The starting design is an 85-residue minibinder that lies against the beta strands of a DUF4279 domain-containing protein from Bacillales.

Target: MDQTQVMVYFELYGEDFPLEMVSEQLGITPTESYKKGDIIRKISETENHTRSCSCWQLGTGYQESLDVGELMEQVIGQIRDKASIINELKREFGLQCRFTIVIKMNDGHTPAFYLDIPVIEFANSVKADVDIDLYANPYGEEIK

Starting binder: RDYVMTVVVSPSGGANPPLVIEAEEEEEEDGTFRYRLKLVFGEDAEDEEYTIFMYPDPDDDDDDELIIIVRNKDGNEVEVKIKRQ

Modelled complex:
Amino acid sequence: MDQTQVMVYFELYGEDFPLEMVSEQLGITPTESYKKGDIIRKISETENHTRSCSCWQLGTGYQESLDVGELMEQVIGQIRDKASIINELKREFGLQCRFTIVIKMNDGHTPAFYLDIPVIEFANSVKADVDIDLYANPYGEEIK
Amino acid sequence: RDYVMTVVVSPSGGANPPLVIEAEEEEEEDGTFRYRLKLVFGEDAEDEEYTIFMYPDPDDDDDDELIIIVRNKDGNEVEVKIKRQ
């Protein structure tokens, strides 16, 4: 019944940068990384869908959860003491960073997203936005 | 592509809003709707805590609305509705 799924990840992204050096300087193995131009899937014999940017990601994977803050803490807890390293990487390679929250909503049940002071302070310390991707199958959309 | 909307939210009623919400709605190829929200914190946001609820409006007139409620620690709420045009 409550099968809403939530994933949270922190990412560093840009045009082209040394993914292995980011991992080494942070001391963290990313949960996913890719380079601009990597093939996502083949569309035809002559056309491919490719990554539009290079990205280093640290995330939770999807979980059945109504507590976004718990997942957010799972990510932040791994990087809380690394804000200065993150900012140096951003400056050196021209990167941006963000937290991305993906919510696959089931039956109108959305998790509450609690933003406490330590979370907001960390996001500001690395100049990260918080992006939310909410995928919804609203009750009335199926009727239409 | 339906719409980008920028909303400035100050549940405490302050002159400098601590949170800016930028919102965009897009219908995916499989018929689901994707709502893309970007939360931008101001310096004053570091002095507050927020709970954010986001859900499709179950109103029988509007199957194409997203409701965002932002509530501060004291229970003051601001409601924002994002409509597809």

The binder's third strand pairs backbone to backbone with target Val130, Ile132, Leu134 and Ala136, and its fourth pairs with target Phe113 and Leu115. Binder Leu37, Leu39, Phe41, Tyr50, Ile52 and Met54 cover hydrophobic side chains on these strands and the neighboring helix. Binder Arg34 and Lys38 form salt bridges with target Asp133 and Asp129, respectively.

All structures and binding effects here are inferred by computation, not observed in experiments. Each candidate is compared with the baseline, the best design up to that point. Substitutions are always in the binder.

## Candidate 1: A45S and D63G

With A45S and D63G, predicted binding is essentially unchanged. Binder Ala45 grazes target Ile120, whereas serine hydrogen-bonds to target Asn124. Binder position 63 only brushes target Pro138 as either aspartate or glycine. The new hydrogen bond may be offset by binder Leu39 losing contact with target Phe113. The starting design remains the baseline.

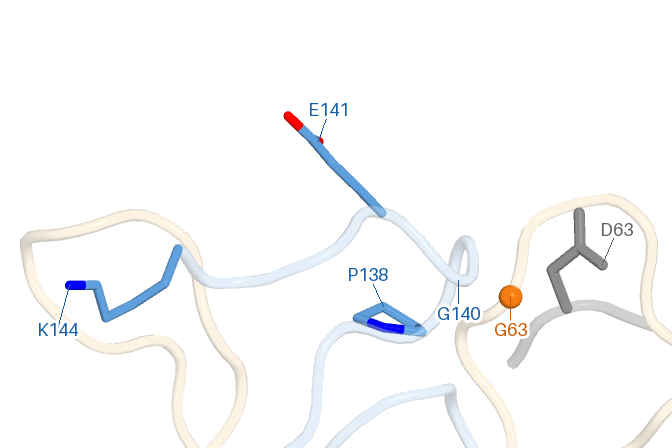
D63G near target Pro138 and Lys144, with the old side chain in gray, the new one in orange and target residues in blue. The close-ups each come from a single predicted structure, whose polar contacts are dashed; the text goes by what most predictions agree on, which may be fewer bonds.

## Candidate 2: L37R and D63Y

The candidate with L37R and D63Y ranks lower and is set aside. Binder Leu37 rests against target Ile132 and pairs with its backbone, while binder Asp63 is peripheral. The variant cannot be placed reliably, so its contacts are unknown. A charge on a hydrophobic patch is the likelier problem, though the tyrosine could contribute.

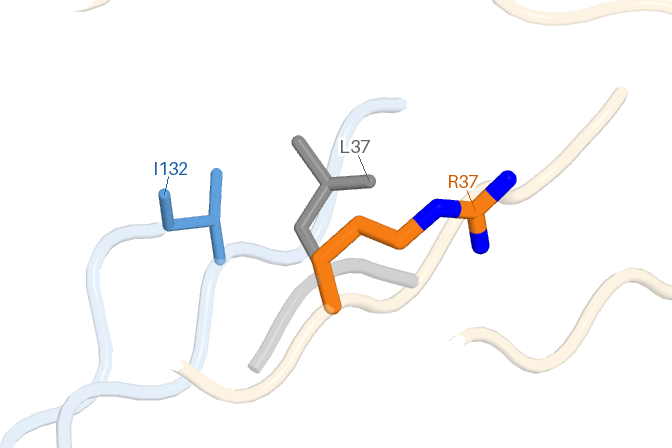
L37R beside target Ile132.

## Candidate 3: K38R and E49R

K38R with E49R gives a predicted loss, so the baseline stays. Binder Lys38 bridges to target Asp129, and binder Glu49 hydrogen-bonds to target Tyr114 while touching target Asp116 and Ile117. No dependable binding geometry emerges for the variant. Reversing the charge at 49 is the more drastic change, but its effect is not isolated.

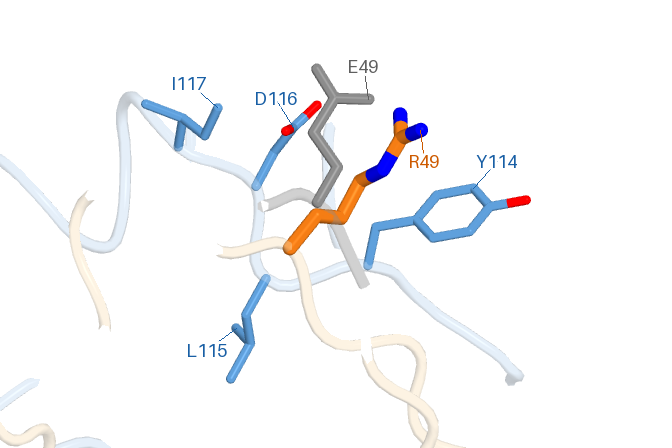
E49R with target Tyr114, Asp116 and Ile117.

## Candidate 4: R36E and F41N

R36E and F41N bring a large predicted loss and are dropped. Binder Arg36 hardly reaches the target, but binder Phe41 sits among target Leu115, Ile120, Ala123 and Val130. The variant's placement is too uncertain to read. A small, polar asparagine would probably leave that hydrophobic pocket poorly filled.

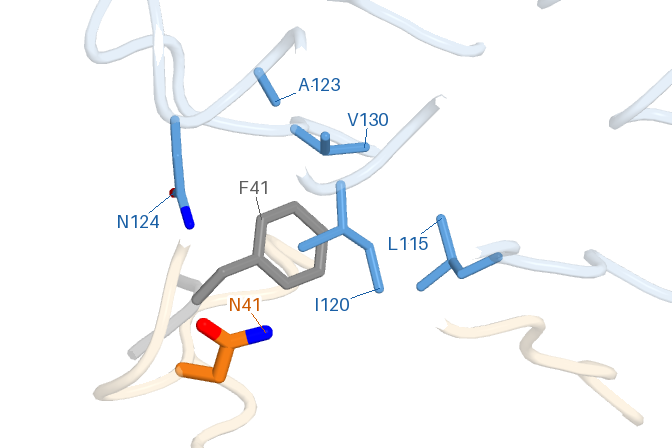
F41N, with the variant laid onto the earlier pose, among target Leu115, Ile120, Ala123 and Val130.

## Candidate 5: F33I and L37I

With F33I and L37I, predicted binding is improved, and this becomes the baseline. Binder position 33 keeps its backbone hydrogen bond to target Ala136, and position 37 keeps both its pairing and its side-chain contact with target Ile132. Binder Glu28 loses contact with target Tyr135. The contacts do not explain the gain, but beta-branched isoleucine favors strands and may steady this pairing edge.

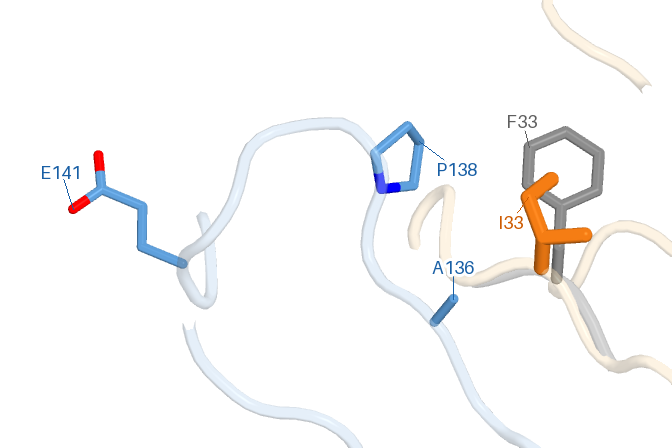
F33I near target Ala136 and Pro138.

## Candidate 6: E28L and D47G

E28L plus D47G ranks higher, and both are carried forward. Binder Glu28 has no lasting contact in the baseline, whereas leucine lies against target Tyr135, whose ring suits a nonpolar partner. Replacing binder Asp47 with glycine adds only a glancing contact with target Ile117, though it may ease the loop. The gain comes despite binder Glu46 losing its hydrogen bond to target Asn124.

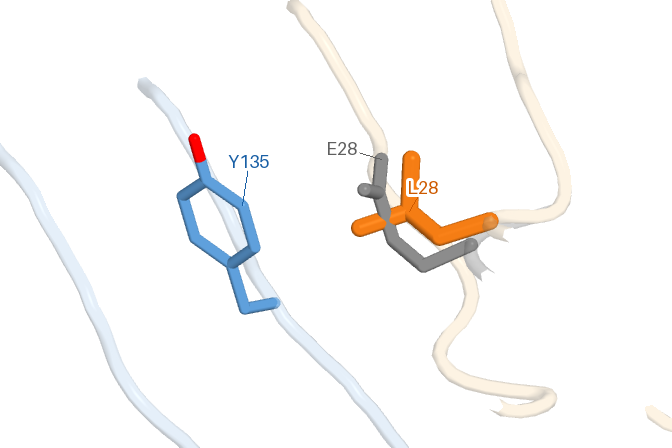
E28L beside target Tyr135.

## Candidate 7: G42T and Y50F

The predicted effect of G42T and Y50F is positive, making this the new baseline. Binder position 42 goes from skimming target Asn124 to forming a backbone hydrogen bond with it. Binder Phe50, like the tyrosine, pairs with target Leu115 and leans on target Ile120. Threonine may restrain the loop, and losing the hydroxyl may suit the nonpolar helix face. Either could be responsible.

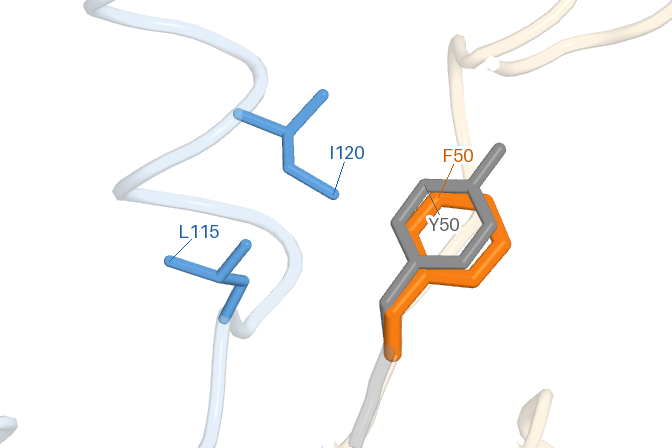
Y50F with target Leu115 and Ile120.

## Candidate 8: T51D and D62G

T51D and D62G yield a predicted gain and join the baseline. Binder Thr51 only brushes target Phe113 and Tyr114, but aspartate accepts a hydrogen bond from target Tyr114 and also contacts target Asp116. Binder position 62 stays clear of the target.

The binder also settles differently, with its Ile52 replacing Phe50 as the backbone partner of target Leu115. Binder Phe41 loses contact with that leucine, and binder Glu49 approaches the like-charged target Glu121. The gain may reflect this whole rearrangement more than any one bond.

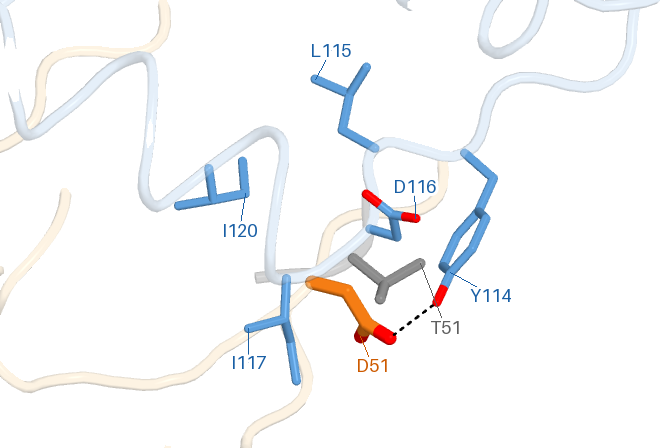
T51D, with the old binder laid onto the new pose, near target Tyr114 and Asp116.

## Candidate 9: K38R and E49S

K38R combined with E49S ranks lower and is not kept. Binder Lys38 touches target Asp129 and Asp131, while arginine forms a salt bridge with the former. Binder Ser49 leaves target Ile117 and Glu121 to hydrogen-bond with target Tyr114. The earlier strand pairing returns, and binder Asp51 loses its hold on target Tyr114, which may outweigh the new bonds.

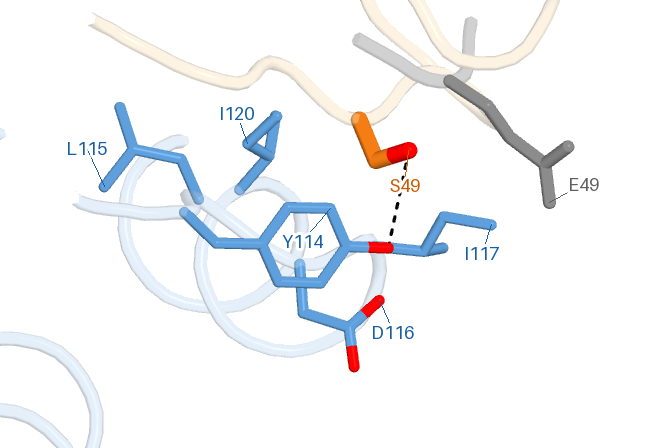
E49S, with the old binder laid onto the new pose, near target Tyr114, Asp116 and Ile117.

## Candidate 10: E48M and M54L

Predicted binding is reduced by E48M and M54L, and the baseline holds. Binder Glu48 makes no regular contact, and methionine only grazes target Asp116, Ile117 and Ile120. Binder Met54 pairs with and rests on target Phe113, whereas leucine makes a backbone hydrogen bond to target Thr110 and touches target Ile132. The binder moves and its Asp51 loses the bond to target Tyr114, a plausible cost.

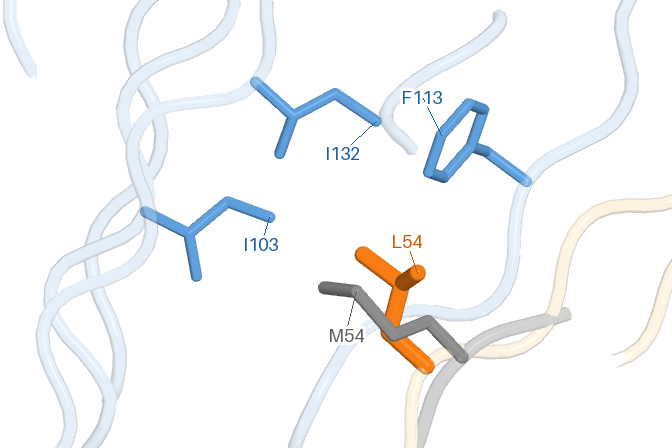
M54L, with the old binder laid onto the new pose, among target Ile103, Phe113 and Ile132.

## Candidate 11: F50Y and P56I

F50Y with P56I has a negative predicted effect, so neither is retained. Binder Tyr50 keeps the contact with target Ile120 and regains backbone pairing with target Leu115. Binder position 56 trades target Thr110 for target Met105 and Ala136. Again binder Asp51 loses its bond to target Tyr114. The result fits a preference for phenylalanine at 50, although neither comparison isolates it.

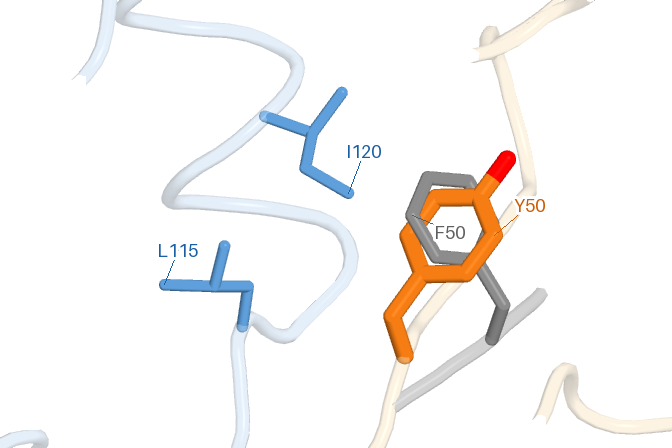
F50Y, with the old binder laid onto the new pose, beside target Leu115 and Ile120.

## Candidate 12: V7A and E48M

V7A and E48M produce a predicted loss, leaving the baseline in place. Binder position 7 is away from the interface as valine or alanine, though shrinking it could weaken the binder's own sheet. Binder Met48 again gains only faint contacts around target Ile117. Binder Glu49 takes over the hydrogen bond to target Tyr114 from binder Asp51, suggesting an indirect effect.

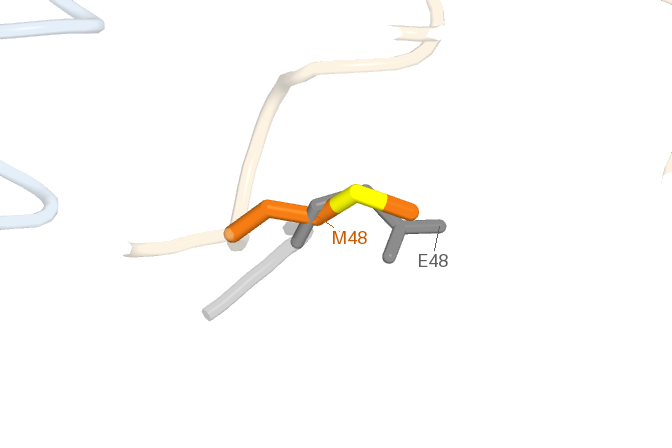
E48M, with the old binder laid onto the new pose and no target residue close enough to draw.

## Candidate 13: E46L and R84K

The E46L and R84K candidate ranks lower and is discarded. Binder Glu46 skims target Asn124 and Lys127, while leucine presses against target Glu121 and Asn124. Binder position 84 stays off the interface. The binder repositions, and its Glu49 leaves target Ile117. Covering polar groups with leucine may cost their hydration without supplying hydrogen bonds in return.

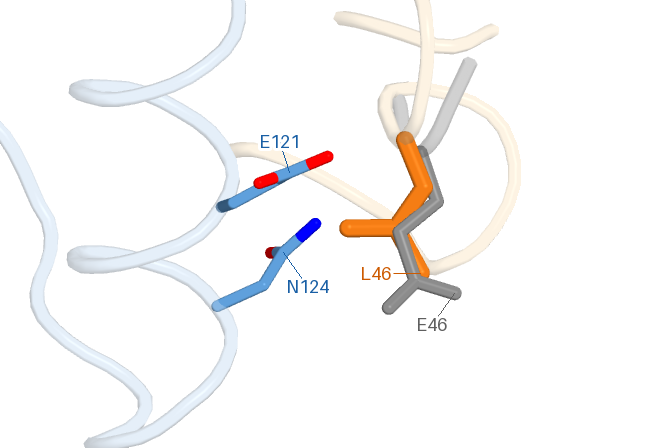
E46L, with the old binder laid onto the new pose, near target Glu121 and Asn124.

## Candidate 14: E48M and E49S

With E48M and E49S, predicted binding is reduced, so the baseline stands. Binder Ser49 keeps the contact with target Ile117 and replaces the like-charge approach to target Glu121 with a hydrogen bond. Binder Met48 just reaches that glutamate. These changes look favorable and do not account for the loss. Every candidate containing Met48 has ranked lower, but always with a second substitution.

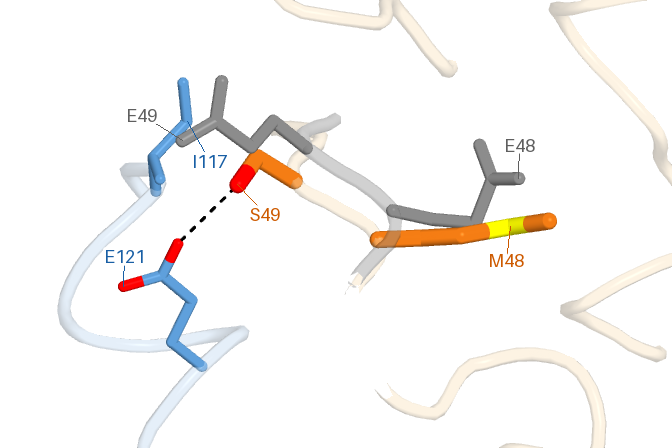
E49S and E48M near target Ile117 and Glu121.

## Candidate 15: K38R and V40I

K38R and V40I leave predicted binding about level and are not adopted. Like the lysine, binder Arg38 touches target Asp129. It adds a salt bridge to target Asp131 but also nears the positive target Arg98, so attraction and repulsion may cancel. Binder Ile40 touches target Asp129 less than valine does. Arginine at 38 appears tolerable, which points toward position 49 in the earlier K38R losses.

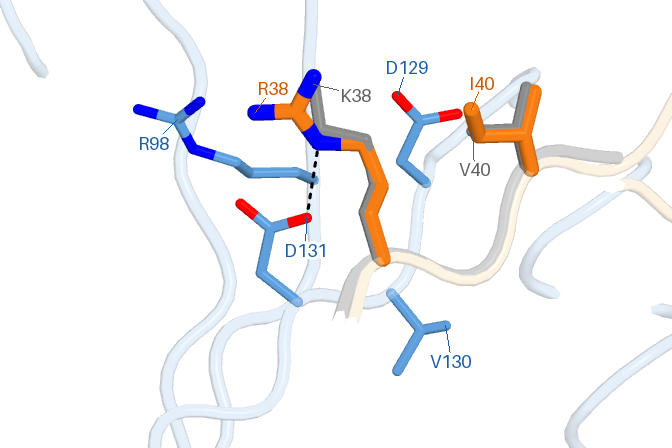
K38R and V40I with target Arg98, Asp129 and Asp131.

## Candidate 16: R34E and A45F

R34E with A45F ranks far lower and is rejected. Binder Glu34 keeps the arginine's hydrogen bond to target Tyr135, but the salt bridge with target Asp133 becomes a meeting of two negative charges. Binder Ala45 only brushes target Asn124, whereas phenylalanine lies against it and target Ile120. The charge reversal is the likeliest cause, though the bulky ring may share the blame.

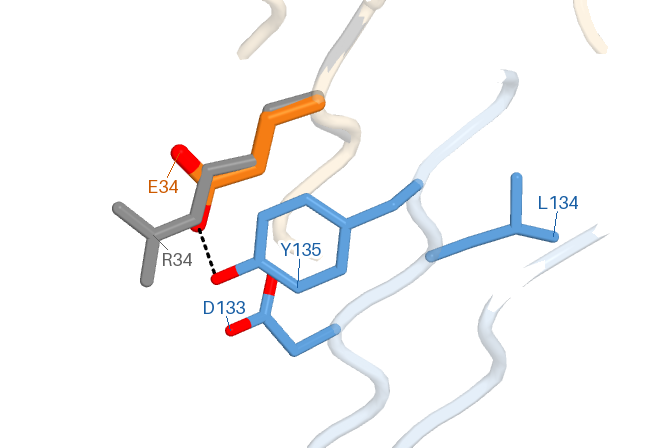
R34E beside target Asp133 and Tyr135.

## Candidate 17: E49R and I52F

The predicted effect of E49R and I52F is negative, and the baseline is retained. Binder Arg49 leaves target Ile117 and Glu121 for a salt bridge with target Asp116. Binder position 52 switches its backbone pairing from target Leu115 to Phe113, and its side chain moves from target Ile120 onto those two residues. Binder Asp51 loses target Tyr114, so the new bridge may come at the expense of a better overall arrangement.

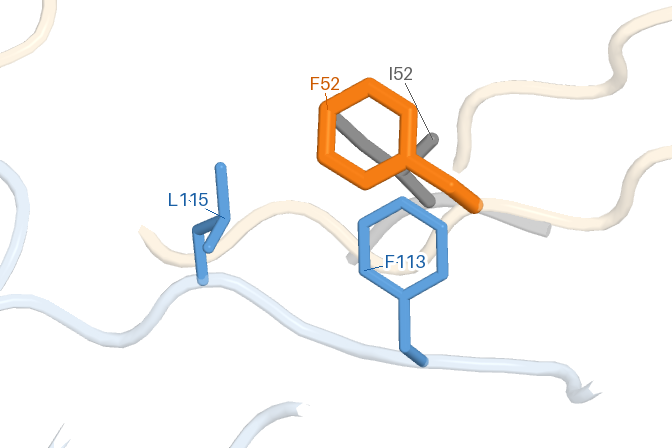
I52F, with the old binder laid onto the new pose, against target Phe113 and Leu115.

## The resulting design

The best design is candidate 8, carrying E28L, F33I, L37I, G42T, D47G, Y50F, T51D and D62G. It ranks far higher than the start, and its interface is predicted with confidence.

Final binder: RDYVMTVVVSPSGGANPPLVIEAEEEELEDGTIRYRIKLVFTEDAEGEEFDIFMYPDPDDDGDDELIIIVRNKDGNEVEVKIKRQ

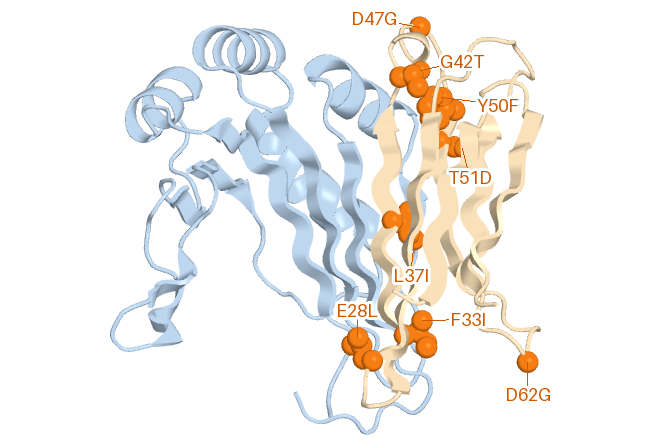
The final complex, with the target in pale blue, the binder in pale orange and side chains that differ from the start as orange spheres.

## What this target wants

The predictions favor a binder that pairs with two target strands, from Val130 to Ala136 and at Phe113 and Leu115. Hydrophobic side chains carry the center: binder Ile37 and Leu39 on target Ile132, binder Phe41, Phe50 and Ile52 around target Ile120, and binder Met54 on target Phe113. Strand-forming isoleucine suits binder position 33, and a nonpolar residue at 28 covers target Tyr135.

The favored polar contacts are binder Arg34 against target Asp133, a positive side chain at 38 near target Asp129 and Asp131, and binder Asp51 bonded to target Tyr114.

Since every substitution comes in a pair, individual assignments remain inferences. The predictions argue against charged or polar residues at binder positions 37 and 41, an acid at 34, and new bulky hydrophobic residues at loop positions 45, 46 and 48. Replacing binder Glu49 never helps here, despite its nearness to target Glu121. Be wary of an added salt bridge or hydrogen bond that comes with a change in strand pairing and pulls binder Asp51 away from target Tyr114.